# Mutating a minibinder against EngB

The target was the probable GTP-binding protein EngB from unclassified Flavobacteriales.

Target sequence: MKPDFNFEISHFQSSNTVNGCPSKNQPEYAFIGRSNVGKSSLINSILGKKVAFTSSKPGKTQLINHFEVNKKWWLVDLPGYGYAKISKQKRKEIIDRADNYFQKRGIQLVAVFFLIDIRIKPQKIDLEKMEWLVNNNIYFIRTFTKCDKLSVDKIKKHVESYNRCMKQKNWNKVPETIITSSKNKIGKKEIVQKIEQLNNQYFDFLSKTT

Starting minibinder sequence: MSEEADMVLDPDMFMVGLLRKLKSFFIEAKDRVEEAREDGEVSDEEAEELEEELEEQIEELEELLEELAEEYRRRKRQ

Predicted starting complex, target first:
């Protein structure tokens, strides 16, 4: 059997603010979701390396982390949000940091992988964030995590229920969806193929507008 | 949700969001140039030159966005 996809991580940078993020203009793909959604595990599975860390202390690691992949693109690990055991003020600061990044990073932010634990019913904070993203002209993909915790039939039912909830909130179409499990390595290939497709389109777009 | 939101999330139209963000940056830059002129920080001549360049970029982006919207609607009619 062939090994998992392996990528060269040619640079790593942690930033407190969007102004501190890397200046190298390459397409980038941000990962965001509620705390404990499995973001670090998914990122490590995608990259084939243990590079993202789950904080054991709530609210401790709240930086914007850029991983340069193959000298061609950035994977961006954004701070998790919505952890109930921190203050309302701290939760707002985490949200504001990510929102500032989304609003000011510019055209190199090509797509967002919005992580949702497939077992969890639709949450207001997630629905509001997704609406906020599209209203700010940000293309995102719903990335359901932890599908190994459910049967195939339950996976289907949970996604369908999520879709109905979003349509009741006036979404004409539900966003594009990828189903993942970092434990079973499900969905990794789809994420990588999507990134490669979008990289090609981004560079092709730049070549036509310069 | 509007047609504009649907376009942003369409994987074949993902650059619509990028172009709209770029247009907004140029509009904000144009507003800042006007504020600087009103405050006396740049001359009328400097402001006019900068605003003309920014308006040309905005107009090019509007034309591209209109072409993409027409392409999107054409595909939906099939």

All structures and binding outcomes described here were predicted by computer, and none was measured.

1. The first design carried L9K. In the binder's first helix, Leu9 rested against the target's Val134, Phe140 and Trp171. The mutant scored far below the starting design, which was retained. No reliable binding pose emerged, probably because a charged amine is costly to bury among nonpolar side chains.

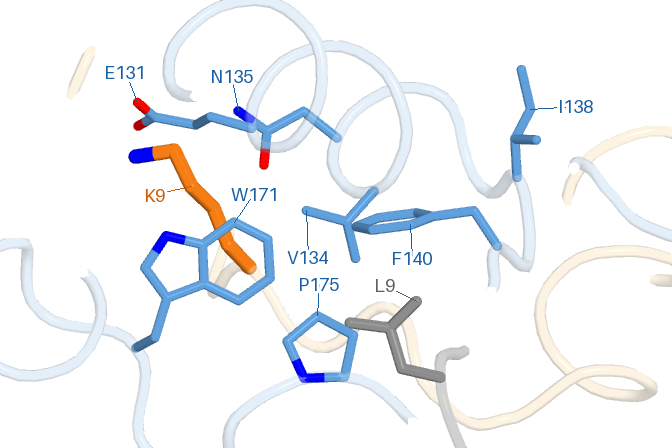
L9K overlaid on the earlier pose near target Val134, Phe140 and Trp171, with the old side chain gray, the new one orange and target residues blue. Only one of the repeated predictions is pictured each time, with dashes for its possible hydrogen bonds; some don't hold up in repeat predictions, and the text doesn't count them.

2. V8T+F25Y added a hydroxyl at each of two binder positions. Val8 had touched target Val134, Asn137 and Ile138, while Phe25, in the second helix, lay against target Gly106. Predicted affinity was far lower than for the starting design, and the binder could not be placed with confidence. Threonine may have been too polar for the surface valine covered, but neither mutation was tested alone.

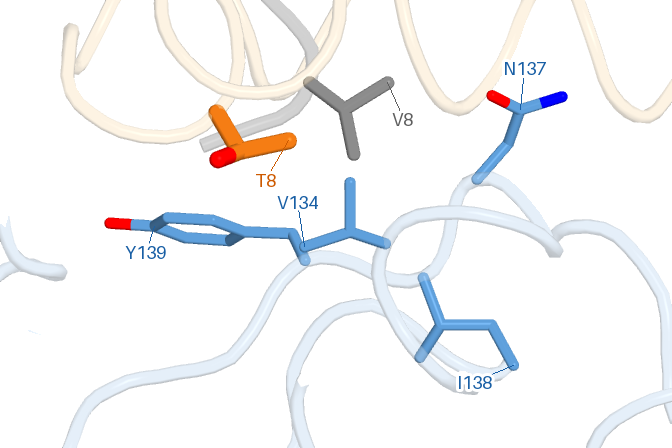
V8T beside target Val134, Asn137, Ile138 and Tyr139.

3. D6N+L9E changed Asp6, which hydrogen-bonded to target Asn172, along with Leu9 on the target's hydrophobic patch. In silico, the pair underperformed the starting design by a wide margin. There was no dependable pose to inspect. Like lysine, glutamate probably fitted poorly among nonpolar groups, although D6N may have contributed.

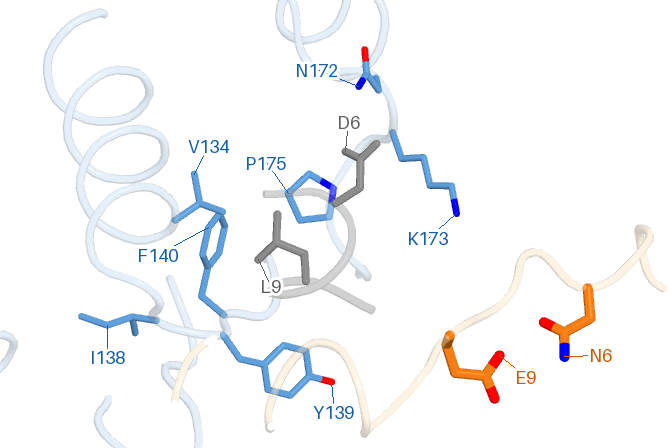
D6N+L9E overlaid on the earlier pose, with target Val134, Phe140, Asn172 and Lys173.

4. L9G+F14A trimmed both Leu9 and Phe14, a second-helix residue whose ring met target Val110, Tyr139, Leu198 and Gln201. This design scored far below the starting one and yielded no trustworthy complex. Removing so much nonpolar surface probably left both sites unfilled, and glycine may also have loosened the first helix.

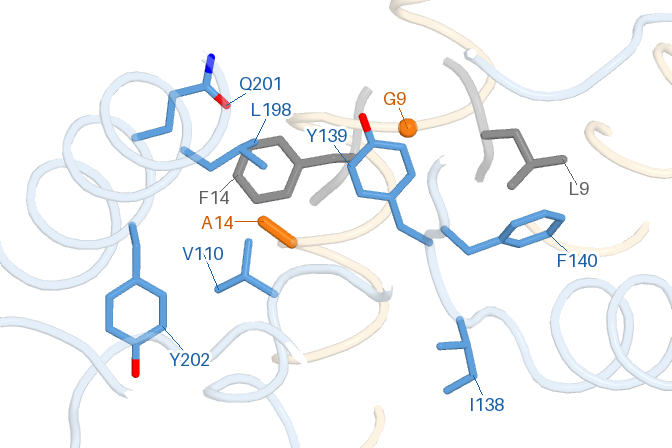
L9G+F14A with target Val110, Tyr139, Phe140 and Leu198.

5. L19A+F26Y altered the second helix, where Leu19 leaned on target Phe205 and Phe26 had no lasting contact with EngB. The design outperformed the starting sequence in silico and became the best design so far, so both mutations were carried forward. Ala19 still touched Phe205, now joined by binder Leu22, while Tyr26 stayed off the interface and binder Val8 lost contact with target Ile138. The smaller alanine may have let the helix settle around Phe205, though the gain could not be assigned to either mutation.

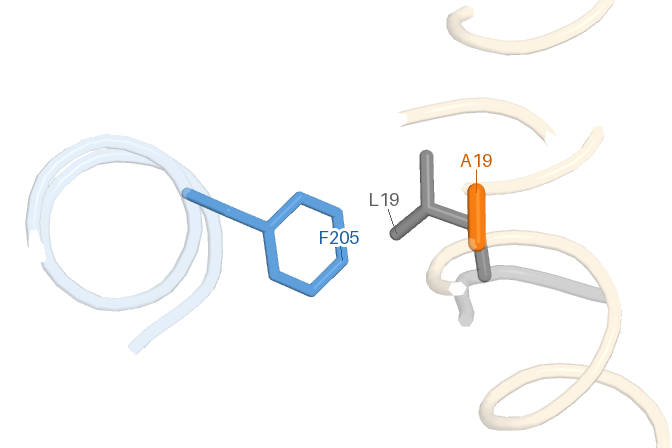
L19A next to target Phe205.

6. Next came L18Y+K21Q. In the best design so far, Leu18 contacted target Ile107 and Phe205, while Lys21 lay against target Asn137 and hydrogen-bonded to the backbone of target Leu109. Predicted affinity fell sharply, and the binder's position became uncertain. Tyrosine might have crowded the leucine site, or the shorter glutamine might have failed to reach the target backbone.

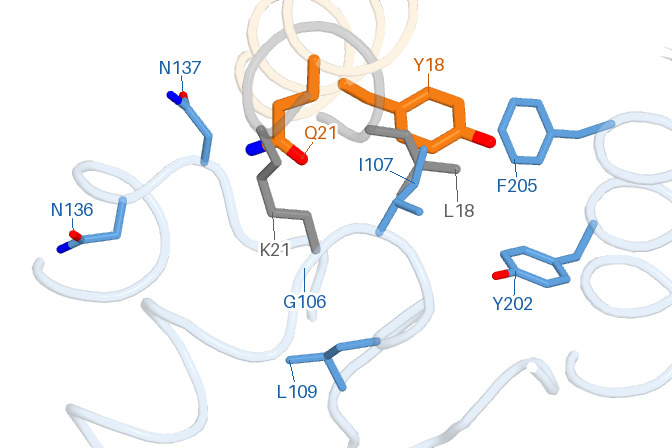
L18Y+K21Q with target Ile107, Leu109, Asn137 and Phe205.

7. L9Y replaced the leucine that now nestled among target Val134, Tyr139, Phe140, Trp171 and Pro175. The mutant scored far below the best design so far, with no credible pose. Since tyrosine is uncharged, avoiding charge was apparently not enough here. Its rigid ring and polar hydroxyl probably suited the site less well than a compact aliphatic side chain.

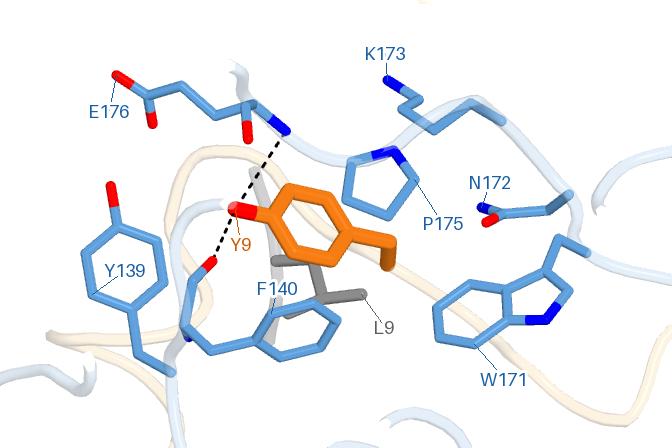
L9Y among target Tyr139, Phe140, Trp171 and Pro175.

8. F14Y+R20M changed Phe14, seated against target Val110, Tyr139, Leu198 and Gln201, and Arg20, which hydrogen-bonded to target Asn137. The result underperformed the best design so far in silico. Tyr14 kept Leu198 and Gln201 and gained a hydrogen bond to the backbone of target Tyr202, but lost Val110 and Tyr139. Binder Leu9 also lost Tyr139, and Met20 touched Asn137 without bonding to it. The new hydrogen bond apparently did not repay these combined losses.

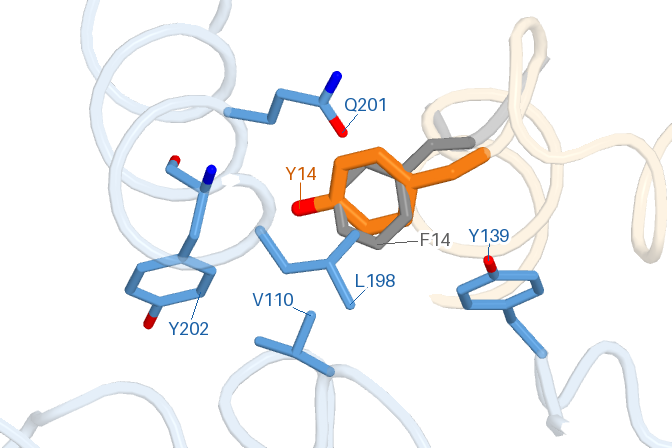
F14Y with target Val110, Tyr139, Leu198, Gln201 and Tyr202.

9. V8D+L9T changed neighbors in the first helix: Val8, which touched target Val134 and Asn137, and Leu9 on the adjoining hydrophobic patch. Predicted affinity was much lower than for the best design so far, and no convincing complex formed. Aspartate and threonine probably offered too little nonpolar surface to offset the cost of shedding their water.

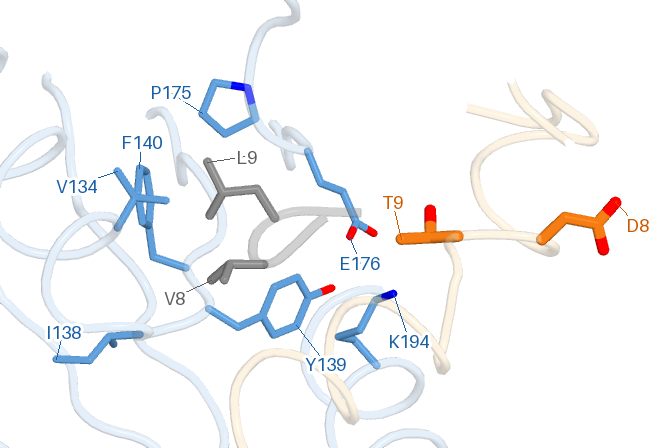
V8D+L9T overlaid on the earlier pose, near target Val134, Ile138, Tyr139 and Phe140.

10. D6Q+K21Y replaced two hydrogen-bonding binder residues, Asp6 at target Asn172 and Lys21 at the backbone of target Leu109. The design scored far below the best design so far and could not be positioned reliably. A stiff aromatic ring may have been a poor substitute for lysine's flexible, charged arm, but the effect of D6Q could not be separated.

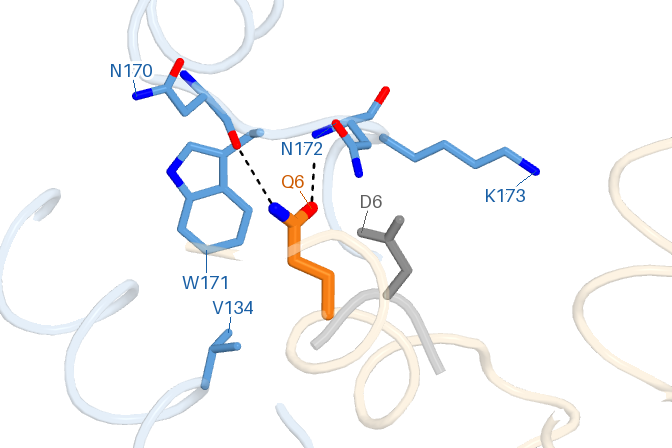
D6Q near target Asn170, Trp171, Asn172 and Lys173.

11. F14K+M15L exchanged Phe14, in its site by target Val110 and Leu198, and Met15, which touched target Phe205. These mutations were expected to hurt binding relative to the best design so far. Lys14 made no persistent contact with EngB, whereas Leu15 kept Phe205 and added target Gln201. Loss of the aromatic packing was therefore the likelier cause.

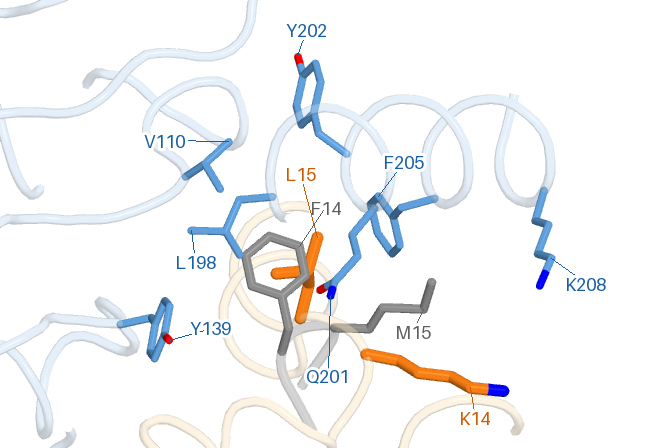
F14K+M15L with target Val110, Tyr139, Leu198, Gln201 and Phe205.

12. D10Q+L18Y changed Asp10, a loop residue that formed a salt bridge with target Lys173, and Leu18, which met target Ile107 and Phe205. Predicted affinity dropped far below that of the best design so far, leaving the pose unresolved. Both designs containing L18Y had now fared badly, suggesting limited room for tyrosine, although each also altered a polar contact.

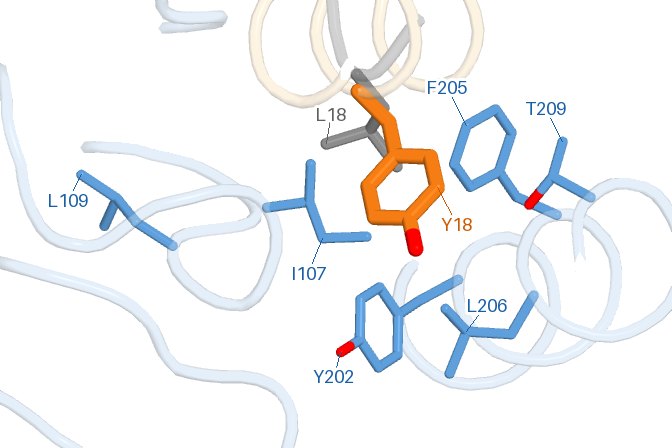
L18Y overlaid on the earlier pose, with target Ile107, Leu109, Tyr202 and Phe205.

13. K21R swapped one positive side chain for another where Lys21 touched target Asn137 and bonded to the backbone of target Leu109. The mutant scored above the best design so far and took its place. Arg21 hydrogen-bonded to the target backbone at Gly106, Leu109 and Asn137 and rested against Asn137 and Ile138. Binder Leu22 gained target Ile107, while binder Leu9 lost target Tyr139. Arginine's broad guanidinium group probably bridged carbonyls that lysine's amine could not reach together.

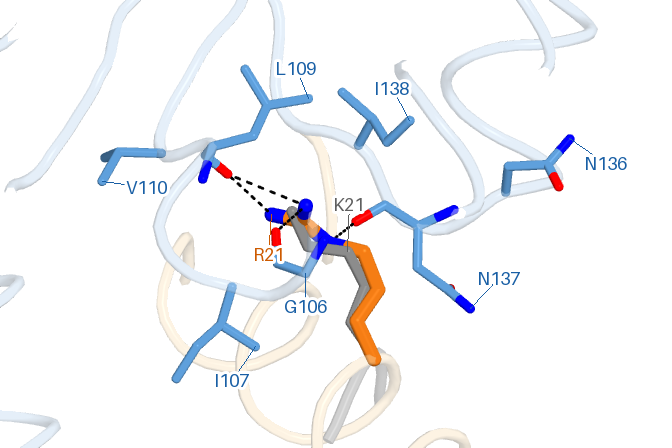
K21R with target Gly106, Leu109, Asn137 and Ile138.

14. E55Q removed a charge from the binder's third helix, where Glu55 had no regular contact with EngB. The design scored about level with the best design so far and was not adopted. Gln55 likewise stayed clear of the target, which probably explained the indifference. A close approach between the like charges of binder Lys76 and target Lys173 disappeared without evident benefit.

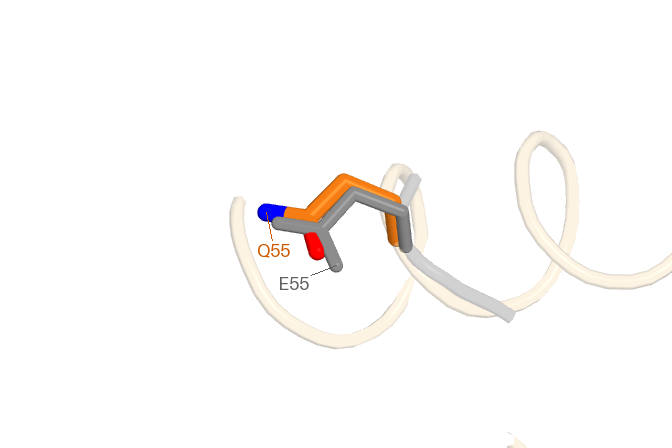
E55Q, with no target residue near enough to be drawn.

15. L9Q+G17K changed Leu9, still against target Val134, Phe140 and Trp171, and Gly17, which only grazed target Asn137. The pair greatly underperformed the best design so far in silico and gave no reliable pose. A polar residue at position 9 was again a plausible cause, so the tolerance for lysine at position 17 remained unknown.

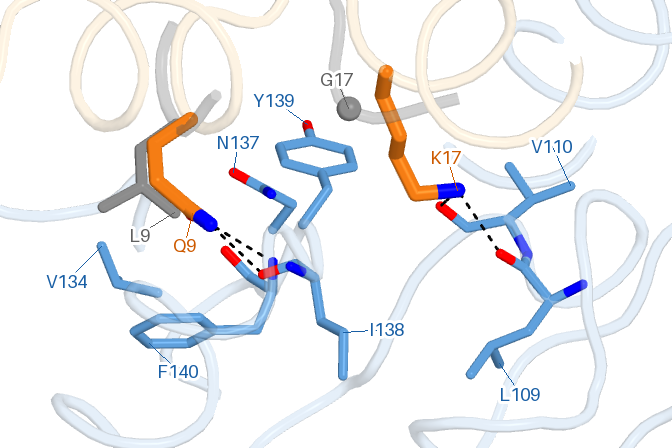
L9Q+G17K with target Val110, Val134, Asn137 and Phe140.

16. D6K reversed the charge of Asp6, which touched and hydrogen-bonded to target Asn172. Predicted affinity was lower than for the best design so far. Lys6 kept both interactions and added a hydrogen bond to the backbone of target Asn170. However, binder Met1 lost its packing against Asn170 and its backbone hydrogen bond to Asn172. Lysine may have displaced the binder's N-terminus, or been repelled by nearby target Lys173.

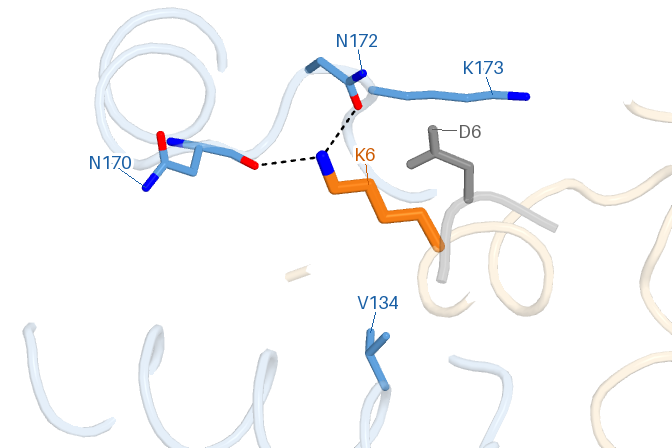
D6K near target Val134, Asn170, Asn172 and Lys173.

The best design overall carried L19A+K21R+F26Y. It scored far above the starting design, and its interface was predicted with confidence.

Final sequence: MSEEADMVLDPDMFMVGLARRLKSFYIEAKDRVEEAREDGEVSDEEAEELEEELEEQIEELEELLEELAEEYRRRKRQ

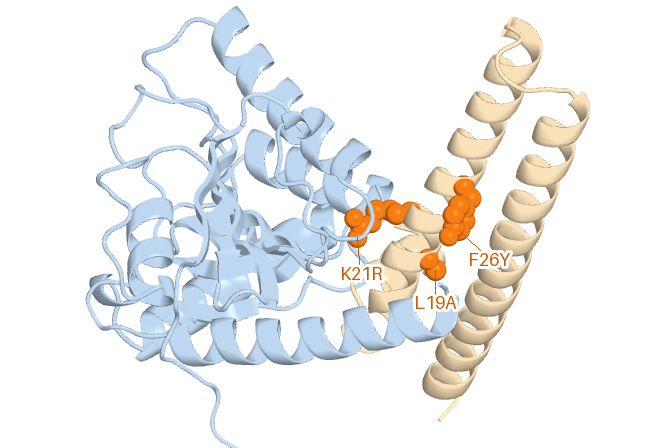
The final complex, with the target pale blue, the binder pale orange and side chains that differ from the start shown as orange spheres.

The predictions favored a binder that covered EngB's hydrophobic sites with well-fitted nonpolar side chains. Leucine at position 9 suited target Val134, Phe140 and Trp171, and phenylalanine at position 14 suited target Val110, Tyr139 and Leu198. Binder Met15, Leu18, Ala19 and Leu22 gathered around target Phe205, although the small residue at position 19 was only tested together with Tyr26. Among polar contacts, the predictions preferred arginine at position 21, bonding to the target backbone, and aspartate at position 6, sharing target Asn172 with binder Met1.

The clearest thing to avoid was replacing Leu9, since every design that did so scored far lower. Lysine at position 6 was also disfavored. Paired mutations argued more tentatively against polar residues at position 8, tyrosine at position 18, and giving up Phe14 or the positive side chain at position 21. Designs that gained a hydrogen bond at position 6 or 14 while losing neighboring contacts scored lower, so the predictions favored adding polar contacts with the surrounding packing largely intact.